# Designing a minibinder against a SufE family protein

The target is a SufE family protein from a Planctomycetia bacterium.

Target sequence: MARPNYTIIDFEKYLNQKRSEFNSYRKSGIQYVNKKLIELGRTLGEYPEVWKVKSNRVKGCTSNVFINIYLTNGKIFYSGHSDSEVVRGQLALLINGLNMLTPEEIVNHTEQYLNDFVKNTDVRFSMTISRANSLGTLYQFMKIKAEEFLN

Starting binder sequence: NEEMEQELQAVLQNFQKEQRALPQIFQEVIKALKKYAKSGEISKGQFEKEVKEVRKMYNKENRELQREFKKAVKAIKAMFHHHHHHHHHH

Structure prediction before any mutation:
Amino acid sequence: MARPNYTIIDFEKYLNQKRSEFNSYRKSGIQYVNKKLIELGRTLGEYPEVWKVKSNRVKGCTSNVFINIYLTNGKIFYSGHSDSEVVRGQLALLINGLNMLTPEEIVNHTEQYLNDFVKNTDVRFSMTISRANSLGTLYQFMKIKAEEFLN
Amino acid sequence: NEEMEQELQAVLQNFQKEQRALPQIFQEVIKALKKYAKSGEISKGQFEKEVKEVRKMYNKENRELQREFKKAVKAIKAMFHHHHHHHHHH
Repeated sequence: MARPNYTIIDFEKYLNQKRSEFNSYRKSGIQYVNKKLIELGRTLGEYPEVWKVKSNRVKGCTSNVFINIYLTNGKIFYSGHSDSEVVRGQLALLINGLNMLTPEEIVNHTEQYLNDFVKNTDVRFSMTISRANSLGTLYQFMKIKAEEFLN
Repeated sequence: NEEMEQELQAVLQNFQKEQRALPQIFQEVIKALKKYAKSGEISKGQFEKEVKEVRKMYNKENRELQREFKKAVKAIKAMFHHHHHHHHHH
């Protein structure tokens, strides 16, 4: 039997687990939700200086944000960097969910699950995240980068 | 430079979008806190505390949005000015 690979089903499970986790903080207050998102951002790996190039820079963000992508054995791997703790939290949320999916899965299947997550998770009440609309902007940039591997 | 102008316009459009969104987000958060208090998911004491904290966050985010915009504009100009400093006379 072939070993299971990370698939869109695992992405949905990941988001459901994150939804349950963040919504469990409701009695601790909205600022605690923000704190936990920032803590998630500390799980980002290092971002090499050589990847801080113009093509990796996310346009339209008020923060300075870089996202790199590569493909290995048919799977996508993102790396991300920002000088903002909040944006690093958003990057970690997205990267931890999207890494090891195929380009086809990312481009065609992830958006509906992310939209449902945002709509149903108390992270939506973070004024910093919601004001910036940066989760959507980051995701669209990542999706466009993955699409380049399909052509 | 057309590339610089495109990046500046994108940052400006994002700034304006965020500026319009802040009061709407504030109202939606207050509305949700009212629902949680009514349903008993949070106490009346927690509701009062959270409303005060959300108002502080709203004021802080207004100030931070202005700073972030100015910093982004400055960073974009510096990026293209450094590249074009001595050689873009046409």

The structures and binding effects below may be plausible, but all are computed predictions, not measurements.

## The target's Thr62 loop and its surroundings

Round 1. Binder helix 2 receives p.Lys71Gly and p.Ala72Ser. Lys71 forms a salt bridge with target Asp83, and Ala72 grazes target Thr62. Do these mutations reduce predicted affinity?

Result: No, they raise it, and this design becomes the baseline. Gly71 gives up the salt bridge, but Ser72 hydrogen-bonds to the backbone of target Thr62 and Asn64. The binder shifts, bringing its Asn14 and Phe15 onto Thr62 and loosening contact with target Phe125 and Ile30. A small hydroxyl probably suits the loop's exposed backbone, though either mutation could contribute.

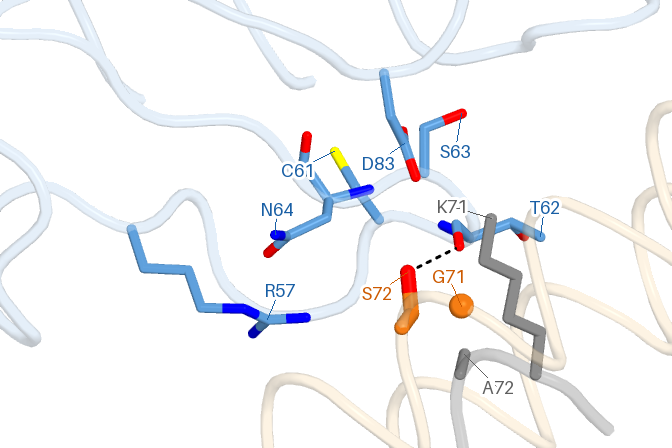
Mutations p.Lys71Gly and p.Ala72Ser, with old side chains gray, new ones orange and target residues, including Thr62, Asn64 and Asp83, blue. Only one of the repeated predictions is pictured each time, with dashes for its possible hydrogen bonds; some don't hold up in repeat predictions, and the text doesn't count them.

Round 2. Binder Glu7, in helix 1, pairs with target Arg57, while Leu65, in helix 2, rests on target Thr62. Are p.Glu7Lys and p.Leu65Thr predicted to favour or disfavour binding?

Result: They disfavour it, and the baseline stays. Neither new residue holds a contact, and the binder moves, taking its Asn14 and Phe15 off Thr62. Lysine may be repelled by Arg57, and threonine may be too short to replace leucine.

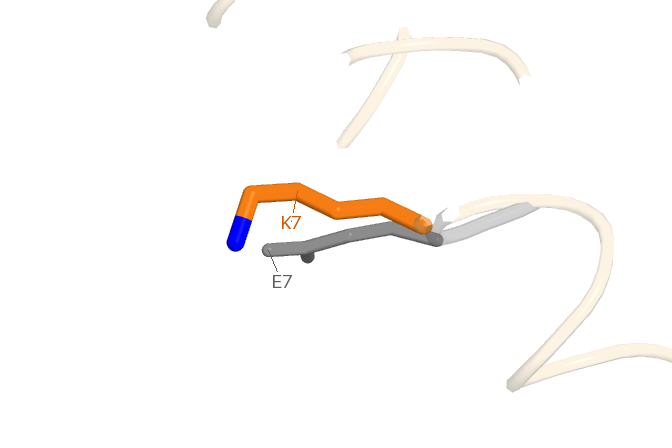
Mutation p.Glu7Lys, with the old binder overlaid on the new pose and no target residue near enough to draw.

Round 3. Binder Ile25, in helix 1, lies against target Met127, and Ile76, in helix 2, against target Arg57. With p.Ile25His and p.Ile76Trp, does predicted binding go up, down or stay flat?

Result: Down, so both are dropped. His25 meets target Ile129 instead, and Trp76 finds no lasting partner. The pose changes, breaking the salt bridges of binder Glu3 and Glu7. The bulky rings may fit poorly where isoleucines sat.

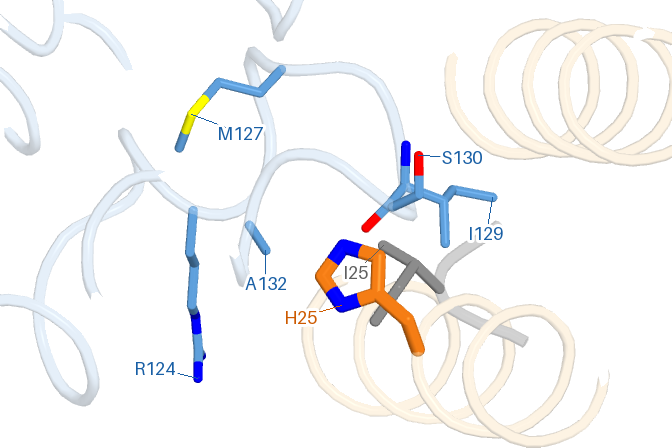
Mutation p.Ile25His beside target Met127, Ile129 and Ser130.

Round 4. In binder helix 2, Phe69 brushes target Thr62 and Ala75 brushes target Asn64. Do p.Phe69Leu and p.Ala75Lys lower modelled affinity?

Result: Yes, and neither is kept. Both positions lose touch with the target, and the binder slides, again losing the Glu3 and Glu7 salt bridges. Such faint original contacts explain little, though Phe69 might support the binder's own fold.

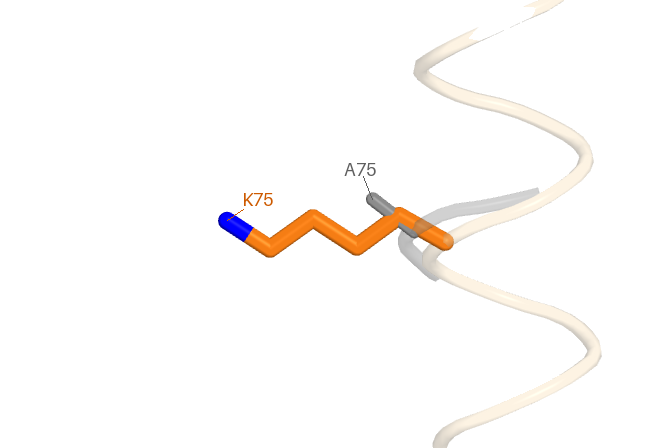
Mutation p.Ala75Lys, with the old binder superimposed on the new pose and no target residue within drawing range.

## Along the two binder helices

Round 5. At opposite ends of binder helix 1, Glu3 pairs with target Lys54, while Tyr36 leans on target Arg26 and hydrogen-bonds to target Asp122. Do p.Glu3Gln and p.Tyr36Leu favour or disfavour computed binding?

Result: They do neither, and the baseline stands. Gln3 has no stable contact, and Leu36 only skims target Arg124. The lost interactions seem dispensable, or are offset by a new hydrogen bond from binder Glu53 to target Gln31.

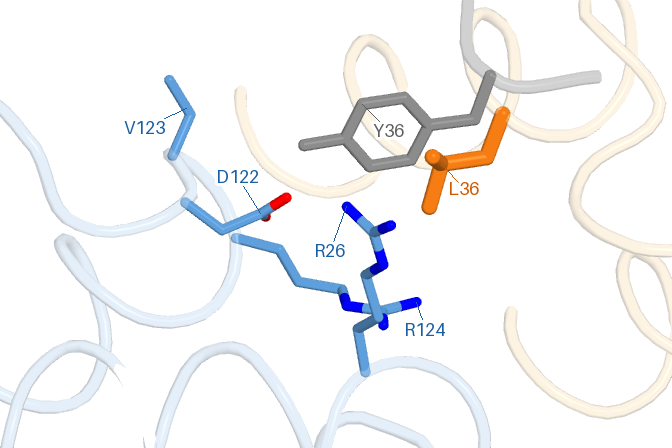
Mutation p.Tyr36Leu near target Arg26, Asp122 and Arg124.

Round 6. Here p.Glu7Lys is combined with p.Phe15Val in helix 1. Binder Glu7 pairs with target Arg57, and Phe15 meets target Thr62 through packing and a backbone hydrogen bond. Is predicted binding up, down or flat?

Result: Down, and the pair is discarded. Both positions disengage, and the shifted binder also loses hydrogen bonds from its Asn14 and Glu18 to Thr62. This echoes round 2 and casts suspicion on the charge reversal, although Lys7 is never tested alone and valine also removes an aromatic contact.

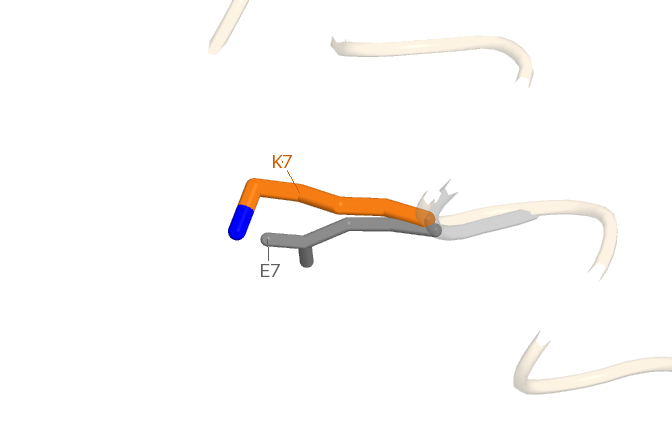
Mutation p.Glu7Lys, with the old binder placed on the new pose and no target residue close enough to show.

Round 7. In helix 1, binder Glu3 bridges to target Lys54, and Ala32 sits at the edge of target Val123. Do p.Glu3Trp and p.Ala32His reduce expected affinity?

Result: No, they leave it about as is, and the baseline is retained. Trp3 lies against Lys54, and His32 against Val123. As in round 5, removing the charge at position 3 costs nothing evident, suggesting a tolerant site.

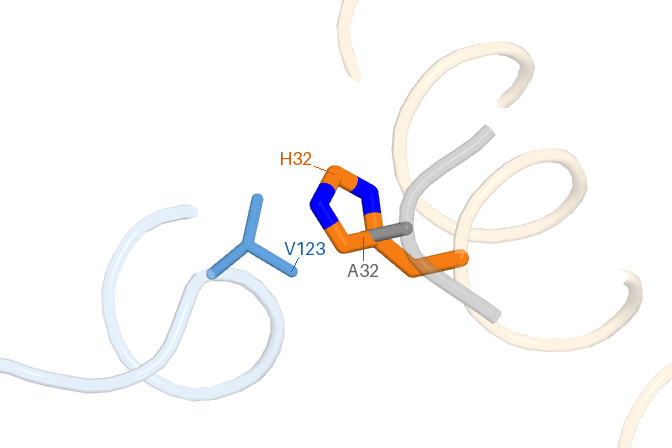
Mutation p.Ala32His next to target Val123.

Round 8. In helix 2, binder Glu61 presses against target Arg131 and forms a salt bridge with it, while Ala75 grazes target Asn64. Are p.Glu61Asp and p.Ala75Leu predicted to help or hinder binding?

Result: Neither, so they are set aside. Asp61 keeps the same interactions, so the shorter acid apparently suffices. Leu75 reaches target Asn64 and Phe66, but lost packing by binder Glu50 and Glu68 may cancel any benefit.

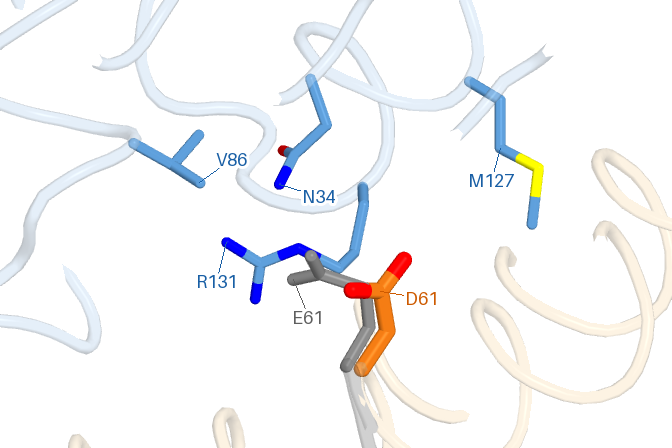
Mutation p.Glu61Asp with target Asn34, Val86, Met127 and Arg131.

Round 9. Binder Ile25 rests on target Met127, and Phe80, in helix 2, on target Lys54. Do p.Ile25Thr and p.Phe80Asp send modelled binding up, down or leave it flat?

Result: Flat, and the baseline is unchanged. Neither replacement keeps a firm contact, and Asp80 forms no salt bridge despite the opposite charge of Lys54. These hydrophobic contacts seem to matter little here, perhaps partly because binder Glu3 now lies against Lys54.

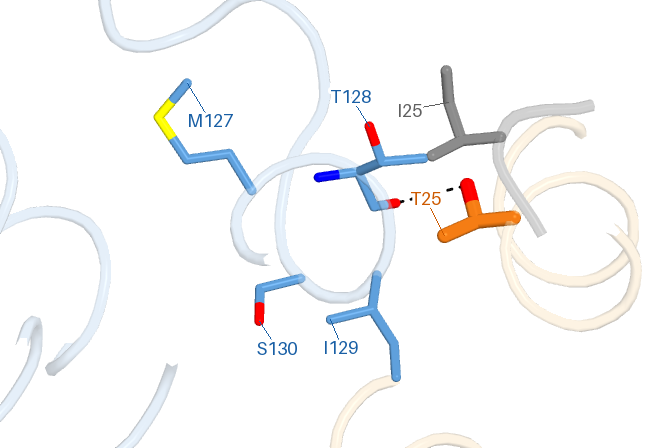
Mutation p.Ile25Thr beside target Met127, Thr128, Ile129 and Ser130.

## The target's Arg26 and Ser130 regions

Round 10. Helix 1 receives p.Lys17Leu and p.Tyr36Glu. Binder Lys17 skims target Asn133, while Tyr36 contacts target Arg26 and Asp122. Does predicted affinity fall?

Result: No, it rises, and both mutations enter the baseline. Leu17 remains peripheral, but Glu36 forms salt bridges with target Arg26 and Arg124. Binder Glu50 also takes over from Glu41 in pairing with Arg26. An acid plausibly suits these arginines better than tyrosine or the leucine of round 5, though Leu17 may contribute.

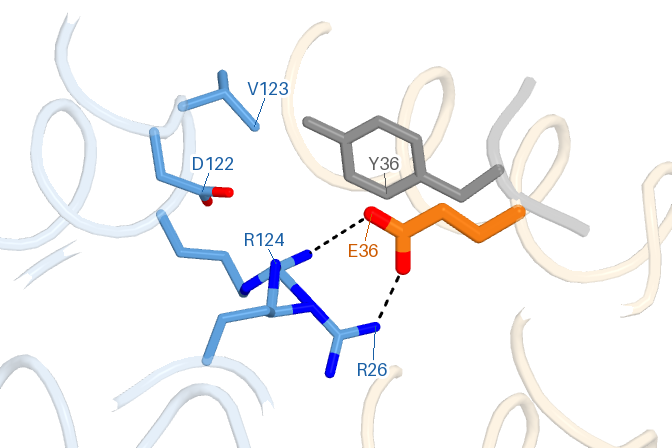
Mutation p.Tyr36Glu among target Arg26, Asp122, Val123 and Arg124.

Round 11. In helix 1, binder Asn14 hydrogen-bonds to target Thr62 and the backbone of Gly60, while Ile25 lies against target Met127 and Ser130. Do p.Asn14Gln and p.Ile25Thr favour or disfavour computed binding?

Result: They favour it and are carried forward. Gln14 trades those hydrogen bonds for packing along target Gly60 and Cys61, and Thr25 just reaches Ser130. Since Thr25 brought no net gain in round 9, Gln14 may matter more, but the contacts offer no clear explanation.

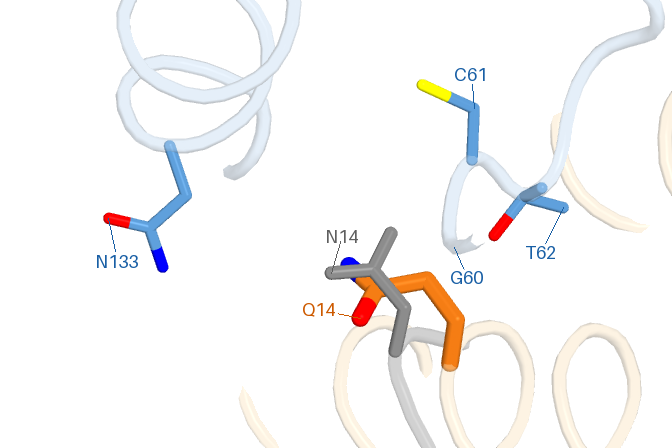
Mutation p.Asn14Gln near target Gly60, Cys61 and Thr62.

Round 12. Binder Glu18, in helix 1, hydrogen-bonds to target Thr62, and Thr25 brushes target Ser130. With p.Glu18Met and p.Thr25Ile, is predicted binding up, down or flat?

Result: Down, so the baseline keeps Glu18 and Thr25. Met18 settles on target Ser130 and Arg131, and Ile25 regains its earlier packing. However, the Thr62 hydrogen bond disappears, as does the salt bridge between binder Lys60 and target Glu85. Extra hydrophobic contact apparently cannot replace these polar links.

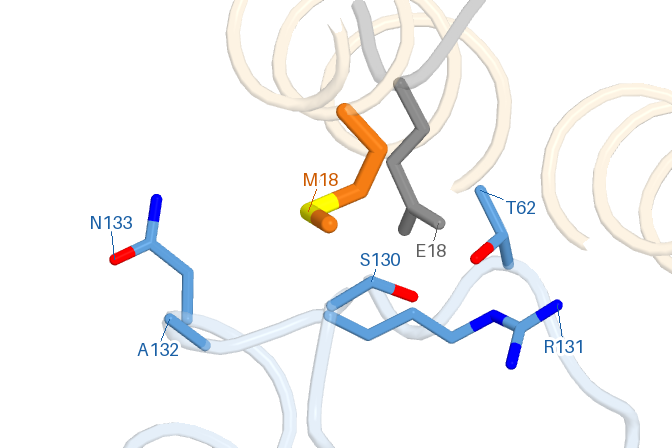
Mutation p.Glu18Met with target Thr62, Ser130 and Arg131.

Round 13. Binder Ala32 and Ala75, on different helices, lightly touch target Phe125 and Asn64, respectively. Do p.Ala32Met and p.Ala75Met weaken modelled affinity?

Result: No, they strengthen it, giving a new baseline. Met32 only grazes target Arg26 and Ile30, whereas Met75 covers target Asn64 and Phe66. Nearby, binder Gly71 gains a backbone hydrogen bond to Asn64, and Met79 reaches target Val53. Leu75 made similar contacts without a net gain, so methionine's flexibility or the accompanying mutation may make the difference.

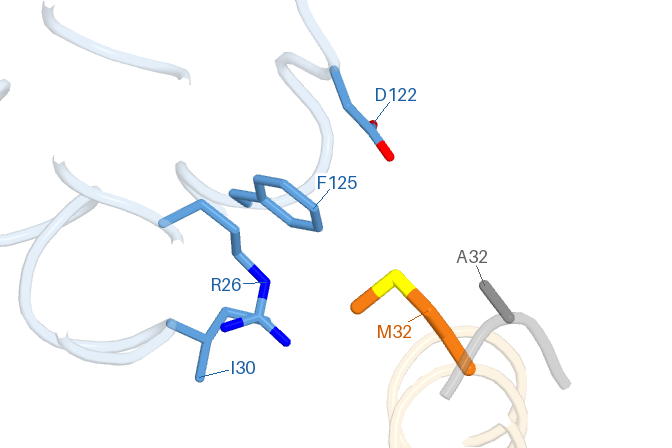
Mutation p.Ala32Met near target Arg26, Ile30, Asp122 and Phe125.

Round 14. In helix 1, binder Phe15 rests on target Thr62 and Leu33 skims target Arg26. In helix 2, Gln46 brushes target Lys27 and Gly29. Are p.Phe15Tyr, p.Leu33Tyr and p.Gln46Phe expected to favour or disfavour binding?

Result: They favour it, and all three join the baseline. Tyr15 stays on Thr62, with a backbone hydrogen bond. Tyr33 packs against target Ile30 and hydrogen-bonds to its backbone, while Phe46 covers target Ser28. Broad rings probably suit this stretch of small side chains and accessible backbone, but the credit cannot be divided.

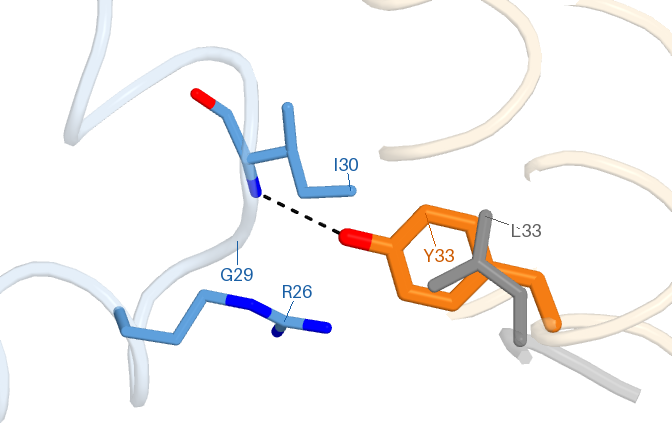
Mutation p.Leu33Tyr beside target Arg26, Gly29 and Ile30.

## The target's Ser84 and Glu85 patch

Round 15. Binder Phe26, in helix 1, has no lasting target contact. Glu68, in helix 2, lies against target Ser63 and Ser84 and pairs with target Arg131. Do p.Phe26Tyr and p.Glu68Lys move predicted binding up, down or leave it flat?

Result: Down, and neither is adopted. Tyr26 only just reaches Arg131. Lys68 keeps the serine contacts but loses the salt bridge, and a positive charge near Arg131 is a likely cause of the decline.

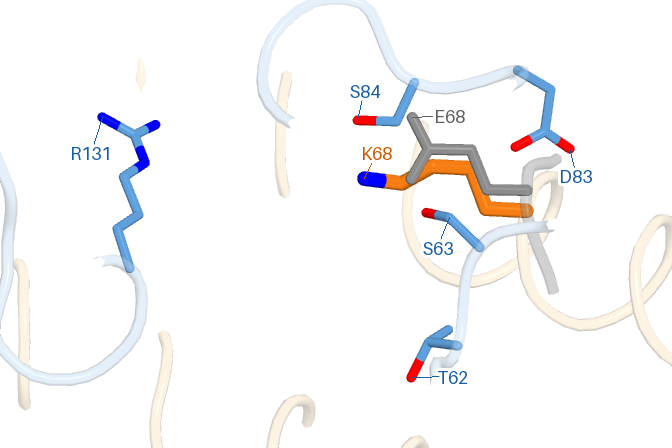
Mutation p.Glu68Lys among target Ser63, Asp83, Ser84 and Arg131.

Round 16. In helix 2, binder Lys60 pairs with target Glu85, while Glu64 has no regular target partner. Do p.Lys60Arg and p.Glu64Arg reduce computed affinity?

Result: Yes, and the baseline holds. Arg64 takes over Glu85, and Arg60 hydrogen-bonds to target Gln31. Meanwhile, binder Tyr33 and Phe46 lose their packing, and Glu50 loses its bond to the Gln31 backbone. Relocating the salt bridge seems to unsettle the neighbouring patch.

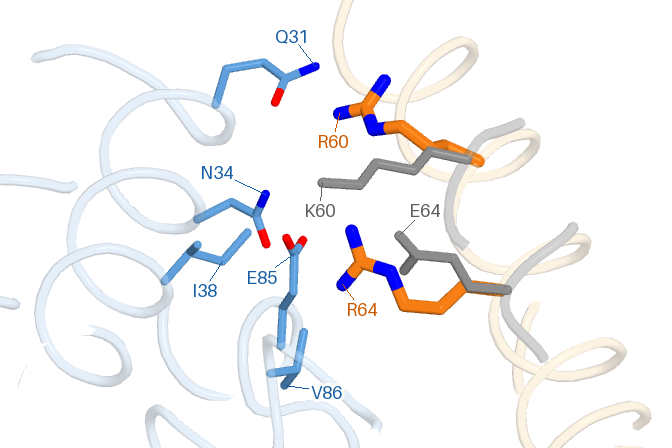
Mutations p.Lys60Arg and p.Glu64Arg near target Gln31, Asn34 and Glu85.

## The assembled interface

The best design comes from round 14 and carries the mutations of rounds 1, 10, 11, 13 and 14. It is predicted to bind far better than the starting binder, with a confidently modelled interface.

Final binder sequence: NEEMEQELQAVLQQYQLEQRALPQTFQEVIKMYKKEAKSGEISKGFFEKEVKEVRKMYNKENRELQREFKGSVKMIKAMFHHHHHHHHHH

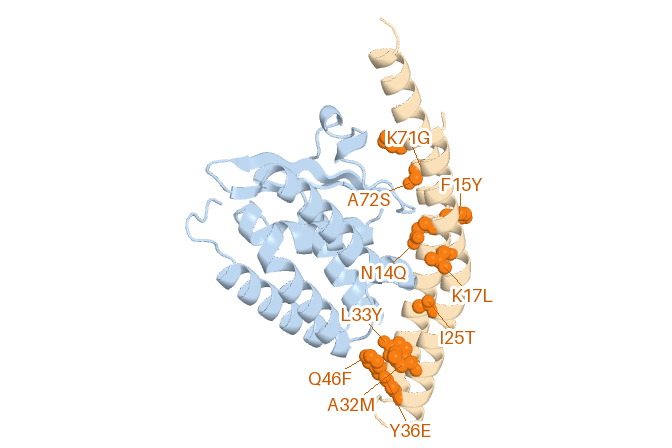
The whole final complex, with the target pale blue, the binder pale orange and side chains that differ from the start as orange spheres.

## What this target wants

The predictions favour a close fit around the target loop from Gly60 to Asn64. The binder supplies Gln14, an aromatic residue at 15, hydrogen-bonding side chains at 18 and 72, and Gly71. Beside them, hydrophobic Leu65, Met75, Ile76 and Met79 cover target Thr62, Phe66, Arg57 and Val53.

At target Ser28 to Gln31, the models favour rings at binder positions 33 and 46, with Glu50 bonding to the backbone and Met57 packing alongside. They also favour complementary charges: binder Glu7 facing target Arg57 and Lys59, Glu68 facing Arg131, and Lys60 facing Glu85. Binder Glu36 arrives with a predicted gain, though its salt bridges do not persist in the final model. Positions 3 and 80 appear tolerant.

The predictions argue against lysine at binder positions 7 or 68, shrinking 15 or 65, methionine at 18, bulky rings at 25 and 76 together, Leu69 with Lys75, and paired arginines at 60 and 64. Because every round combines mutations, these preferences remain inferences about individual positions.